Target, an MmcQ/YjbR family DNA-binding protein from Actinomadura: MDEKETERRKARLTEICTGLPEATSEPSGHGPHIVYRARKKTFAWYIDNHHGDDRVALWVKVTLDEQEALVGSDPERFYRAPYMGQHGWVAVRLDLPDVDWEEITELVTESYRLLAPKRLVAQLPA

Starting nanobody (VHH), numbered sequentially along the chain: DVQLVESGGGLVQPGGSLRLSCVASGFDFDEYNMGWVRQAPGKGLEWVSEIMDNGDSFYADSVKGRFAISRDNAKNTLYLQMNRLKPEDTAVYYCARGEIPGLSFSYAGQGTQVTVSS

The predicted pose of the binder on its target:
Amino acid sequence: MDEKETERRKARLTEICTGLPEATSEPSGHGPHIVYRARKKTFAWYIDNHHGDDRVALWVKVTLDEQEALVGSDPERFYRAPYMGQHGWVAVRLDLPDVDWEEITELVTESYRLLAPKRLVAQLPA
Amino acid sequence: DVQLVESGGGLVQPGGSLRLSCVASGFDFDEYNMGWVRQAPGKGLEWVSEIMDNGDSFYADSVKGRFAISRDNAKNTLYLQMNRLKPEDTAVYYCARGEIPGLSFSYAGQGTQVTVSS
């Protein structure tokens, strides 16, 4: 995947994440990583080349049952986030030929529901 | 100004325990992941443990099951309970503000020495 497409996907993910109530984006670490927070509660990351893995991924939290289902159904697209898998964090590849942005939006929104303050979650459509 | 002040290090026999503390100031502590890194003599920094703003805790394989990270946001304080200490745990331990879990930190304190002598 070339750098221009990588930047487009990063920008699109950022638009999805920051479109949620009171969500912000900040650079994280050195390099092109981004952290997304709602009222300072982290609900997602954009991760590029974690520990030299040559992958670009979205990290989100889901339930442990959902994590198992995602990874089991499509291990090429979904994997347990390094170090964080025991808490339901899953990585979703953003560097494959196709990205299902409706699926990305659903996953980001579910992570937000789990982690953001309850009054902000109440502002989401049912 | 961000300040992180570690304490609680010391000399302990193998199998012993220590509890490290880190008092934070100059930023909104409960908004950030916090963690511990260590540096053995003549070696690079090693990530040890991290706790997220939401309370999720993570550990390097070398300390999993022996160390427990915790935080008290009301006191702006990070803790590391270290049990069943081994000579390999000898290092300066630094409190750090987390960026990417298991990868990077911003800001670190001056460290506290832990020595596990046989």

All structures and binding outcomes described here are computed predictions rather than measurements.

## Mutant 1: D53P+P101S

Binder D53, in CDR2, hydrogen-bonds to the backbone and side chain of target T42. Binder P101, in CDR3, rests against target W45, W59 and M84, and its backbone hydrogen-bonds to H50. D53P+P101S is predicted to bind far worse, so the starting design remains the parent sequence.

The mutant cannot be placed reliably on the target. Proline lacks aspartate's hydrogen-bonding side chain and serine offers little nonpolar surface, so either mutation, or both, could be responsible.

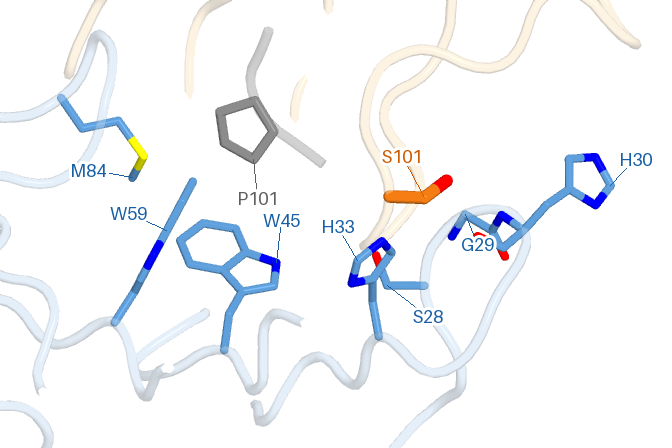
P101S, overlaid on the parent's pose near target W45, W59 and M84, with the old side chain gray, the new one orange and target residues blue. Here and below, any dashes link polar atoms that lie close in one sampled model; the text counts only contacts that most of the models share.

## Mutant 2: E31M

In CDR1, E31 lies against K40 of a target loop and forms a salt bridge with it. E31M gives a predicted gain and is carried forward.

M31 still touches K40 and adds packing and a backbone hydrogen bond with target R37. Binder D28, already paired with K40, now also presses against it. Methionine probably suits the long aliphatic stems of these basic residues, while D28 continues to balance the lysine's charge.

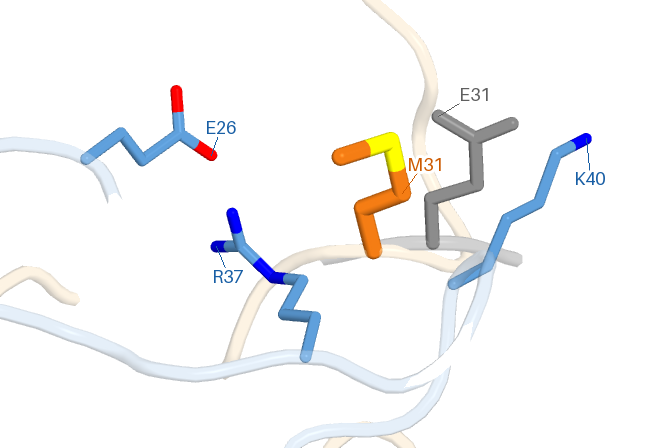
E31M with target E26, R37 and K40.

## Mutant 3: D28Y

D28Y places an aromatic ring where the binder's aspartate contacts target K40 and pairs with its charge. The mutation is predicted to diminish binding and is not kept.

Y28 only grazes K40. With E31 already replaced, losing this salt bridge may matter, as may a poor fit of the bulky ring.

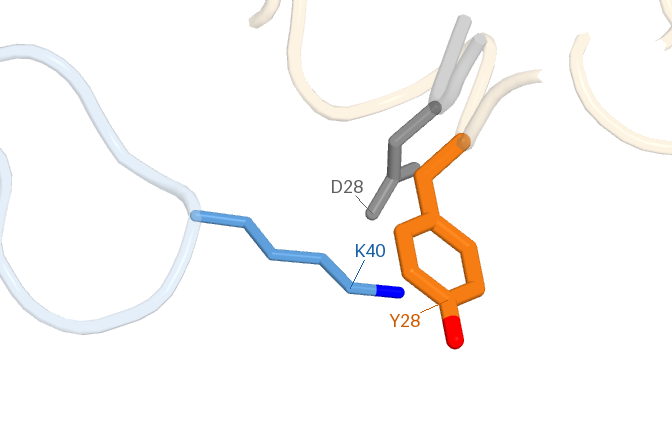
D28Y beside target K40.

## Mutant 4: N54Y

N54, in CDR2, touches L115 on a target helix. With N54Y the predicted loss is large, and the parent sequence stands.

Y54 retains the L115 contact and both leans on and hydrogen-bonds to target W89. However, hydrogen bonds from binder D56 to W89 and from the binder S57 backbone to target Q86 disappear. The larger side chain appears to make its contacts at its neighbors' expense.

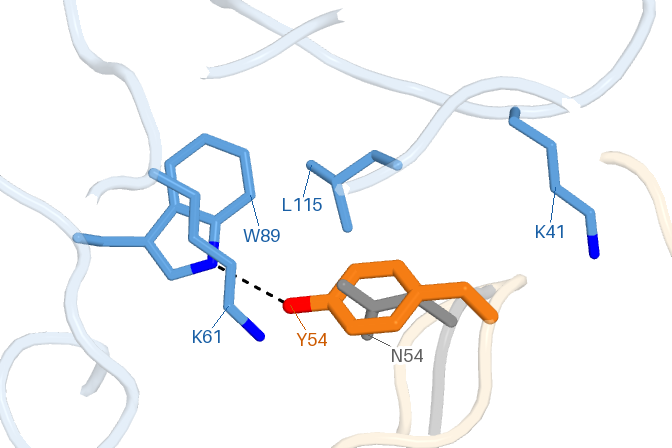
N54Y among target K41, K61, W89 and L115.

## Mutant 5: D56R

Binder D56 forms a salt bridge with target K61, hydrogen-bonds to W89 and sits against H87. Reversing its charge with D56R is predicted to destabilize the complex severely, so D56 stays.

No dependable binding geometry emerges. A long, positive side chain would plausibly repel K61 and crowd a site that accommodates a short carboxylate.

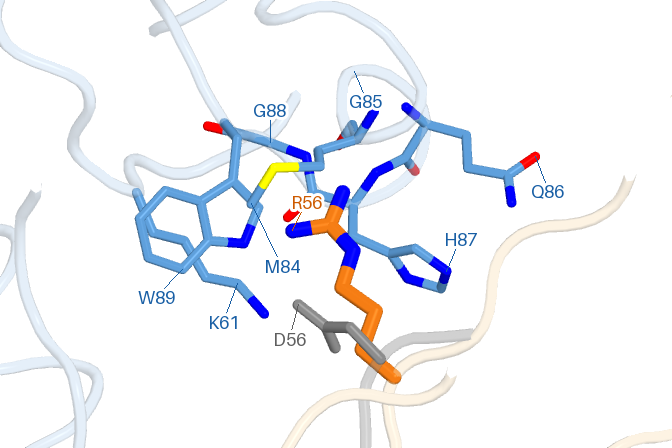
D56R, overlaid on the parent's pose near target K61, H87 and W89.

## Mutant 6: E99F

In CDR3, E99 touches target G29 and hydrogen-bonds to that residue's backbone, while its own backbone bonds to S28. E99F leaves predicted binding about the same and is not adopted.

F99 trades these interactions for contact with target E26, P27, S28, H33 and V35, and binder D28 loses its packing against K40. The added surface may roughly offset the lost interactions.

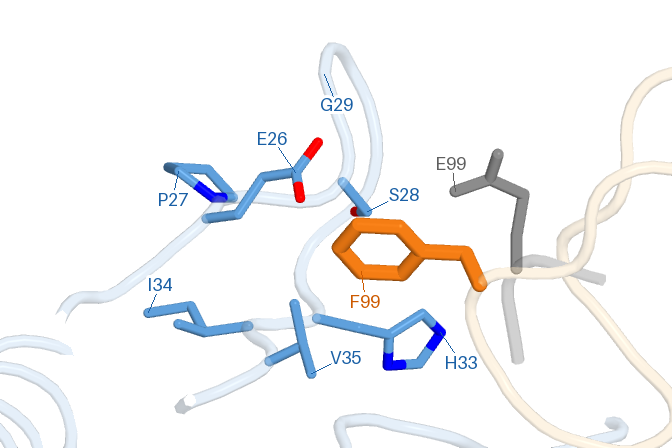
E99F with target E26, P27, S28, G29, H33 and V35.

## Mutant 7: F58I+S104L

F58, at the end of CDR2, lies against target loop residues Y83, M84 and H87, whereas S104 in CDR3 scarcely reaches target G29. F58I+S104L is superior by the score, and both mutations join E31M in the parent sequence.

I58 keeps the contacts with Y83 and M84 but not H87, L104 remains at the margin of G29, and binder S57 loses its backbone hydrogen bond to Q86. These contacts do not explain the gain, and this mutant alone cannot assign it to either mutation.

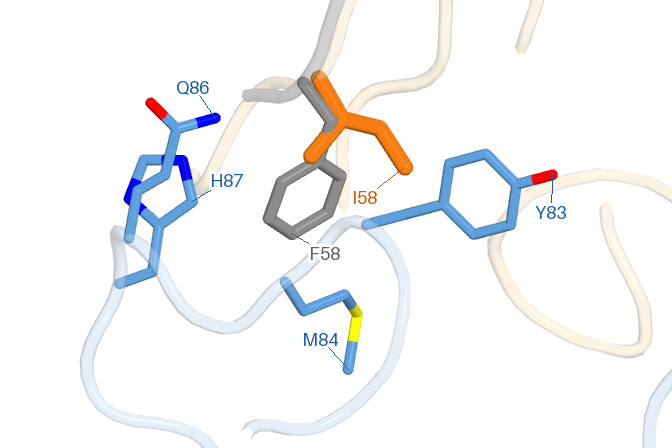
F58I with target Y83, M84, Q86 and H87.

## Mutant 8: P101I

The ring of binder P101 nestles against target M84 and the strand residues W45 and W59. P101I, which keeps the position nonpolar, is predicted to diminish binding sharply and is discarded.

I101 touches only M84, and binder E99 loses its hydrogen bond to the target G29 backbone. Hydrophobicity alone seems insufficient: proline probably both fits the tryptophans and holds CDR3 in shape.

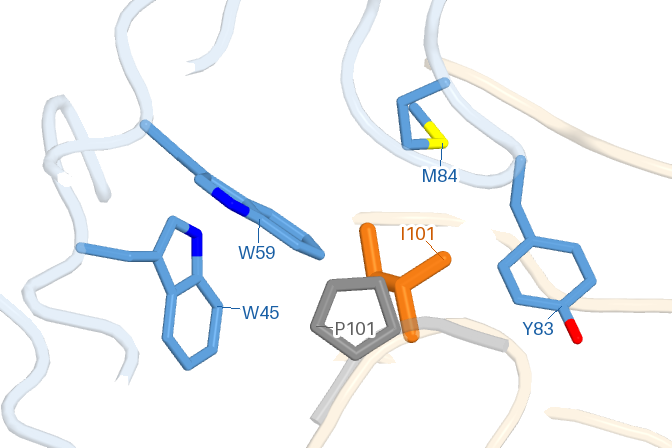
P101I with target W45, W59, Y83 and M84.

## Mutant 9: M52L

In the parent sequence, M52 of CDR2 contacts target W45, M84 and W89. M52L is predicted to stabilize the complex and is carried forward.

L52 touches only W89, while binder E99 loses its backbone hydrogen bond to S28 and its packing against G29. The contacts therefore offer no clear explanation, although the less flexible leucine may cost less to immobilize on binding.

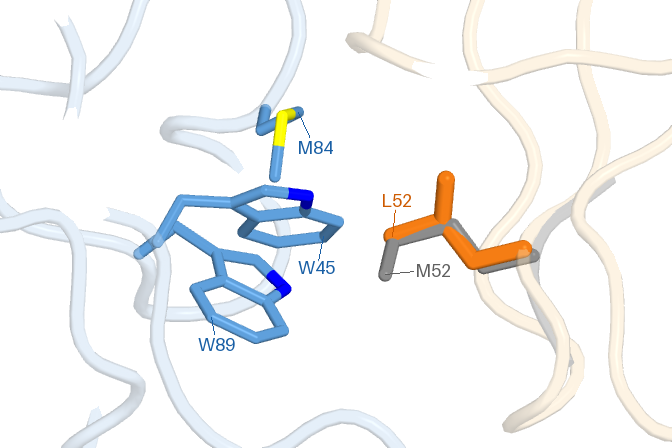
M52L with target W45, M84 and W89.

## Mutant 10: I58F

I58F restores the starting residue where the binder's isoleucine meets target Y83 and M84. This mutant is predicted to bind worse, and I58 is retained.

F58 regains target H87, and S28 recovers a backbone hydrogen bond with binder E99 and contact with I100. More contacts thus need not mean better predicted binding. Because L104 is unchanged, the comparison isolates a preference for isoleucine over phenylalanine, perhaps reflecting a better fit to the target loop.

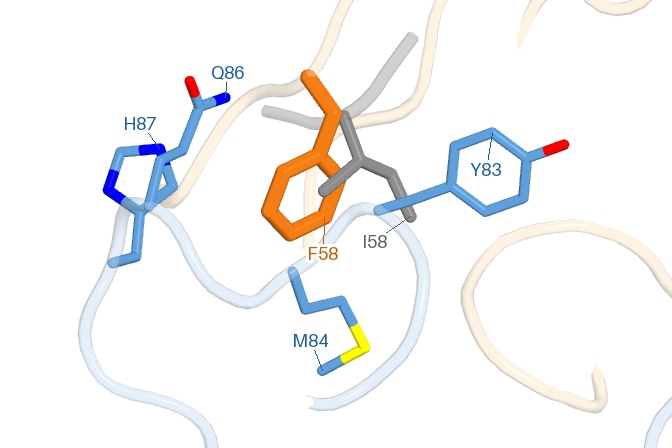
I58F with target Y83, M84, Q86 and H87.

## Mutant 11: I58V

I58V shortens by one carbon the same binder side chain, which rests on target Y83 and M84. The result is a predicted loss, leaving the parent sequence unchanged.

V58 reaches both residues, and binder E99 regains packing against target G29. Valine presumably fills the space less completely, making isoleucine the best size of the three residues compared.

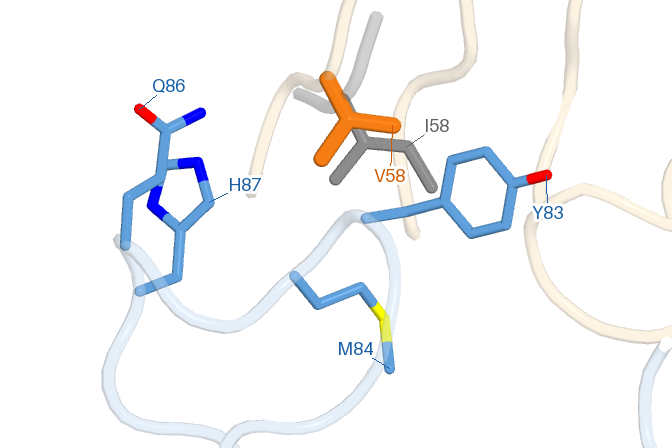
I58V with target Y83, M84, Q86 and H87.

## Mutant 12: D30S

Binder D30, in CDR1, forms a salt bridge with target K40 in the parent sequence. D30S is essentially neutral by the score and is not taken up.

S30 makes only glancing contact with K40, and binder D53 loses a backbone hydrogen bond to target K41. The D30 salt bridge may be dispensable because D28 still pairs with the same lysine.

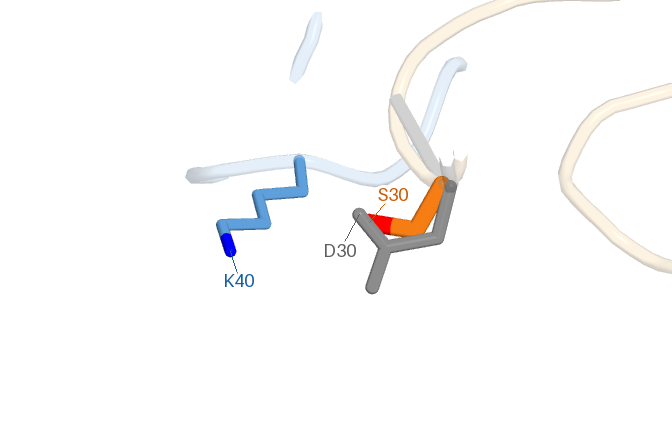
D30S beside target K40.

## Mutant 13: D28T

D28T puts a small, neutral residue in place of the binder aspartate that both abuts target K40 and forms a salt bridge with it. Predicted binding hardly changes, and the parent sequence keeps D28.

T28 preserves the packing without the charge pair. The earlier loss with tyrosine may therefore reflect lost packing more than lost charge, although the parent sequences differ and D30 may compensate here.

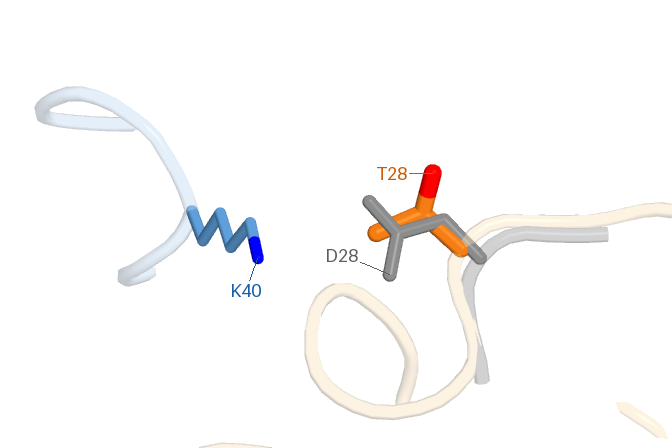
D28T beside target K40.

## Mutant 14: M31S+D53E

Binder M31 lies along target R37 and K40, while D53 hydrogen-bonds to T42 and, through its backbone, to K41. M31S+D53E is inferior by the score, and neither mutation is kept.

S31 touches K40 but not R37, and E53 merely brushes K40, K41 and T42, without the hydrogen bonds. Serine may be too short to reach R37 and glutamate too long to align with the strand, but their effects cannot be separated.

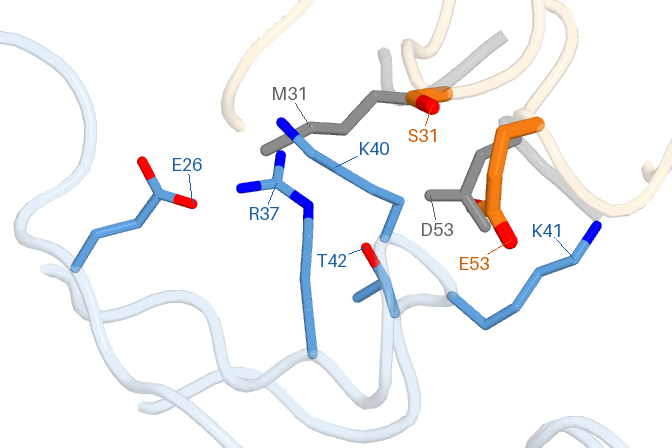
M31S+D53E with target R37, K40, K41 and T42.

## Mutant 15: L103Y

In CDR3, L103 leans on the target loop residues H50 and H51. L103Y brings neither a clear predicted gain nor a loss, so leucine stays.

Y103 contacts the same histidines. Binder E99 gains hydrogen bonds to target S28 and packing against G29, while P101 loses its backbone hydrogen bond to H50. These shifts may cancel, and the histidines appear to accept either large side chain.

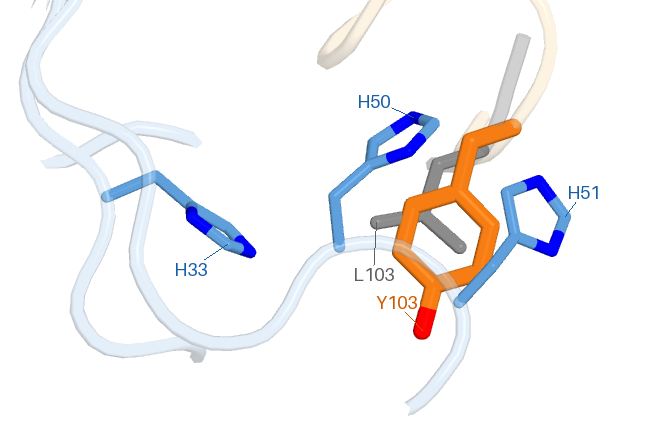
L103Y with target H33, H50 and H51.

## Final design and target preferences

The best design overall is E31M+M52L+F58I+S104L. It is predicted to bind far better than the starting nanobody, and its interface is modelled with confidence.

Final sequence: DVQLVESGGGLVQPGGSLRLSCVASGFDFDMYNMGWVRQAPGKGLEWVSEILDNGDSIYADSVKGRFAISRDNAKNTLYLQMNRLKPEDTAVYYCARGEIPGLLFSYAGQGTQVTVSS

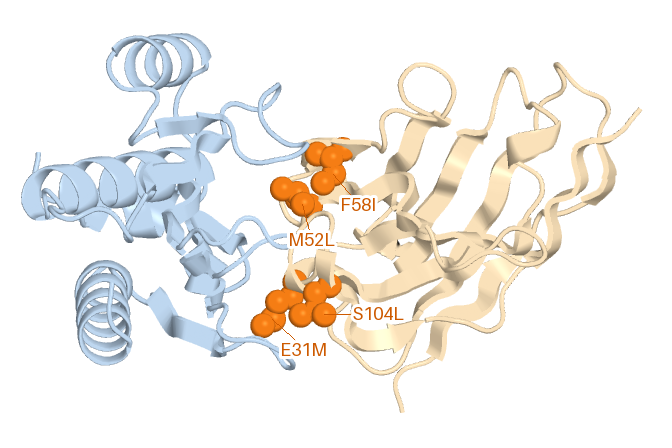
The final complex, with the target pale blue, the binder pale orange and the side chains that differ from the start as orange spheres.

The predictions favor a binder that keeps short polar side chains in CDR2: D56 against target K61 and W89, N54 beside L115, and probably D53 along K41 and T42, although D53 is mutated only in combination. In CDR3 they favor P101 against target W45, W59 and M84, with the backbone of P101 and G102 hydrogen-bonding to H50 and H51.

Around these residues, the preference is for nonpolar side chains of suitable shape: methionine at binder position 31 along target R37 and K40, leucine at 52 against W89, and isoleucine at 58 against Y83 and M84. Binder L104 touches target H30 in the final model, but its own contribution is unknown. The binder is more permissive at positions 28, 30, 99 and 103, where D28T, D30S, E99F and L103Y are each about neutral.

The predictions argue against arginine at binder position 56, tyrosine at 28 or 54, replacing the proline at 101, and either enlarging I58 to phenylalanine or trimming it to valine. Overall, they favor side chains that fit the local surface over those that simply touch more of the target.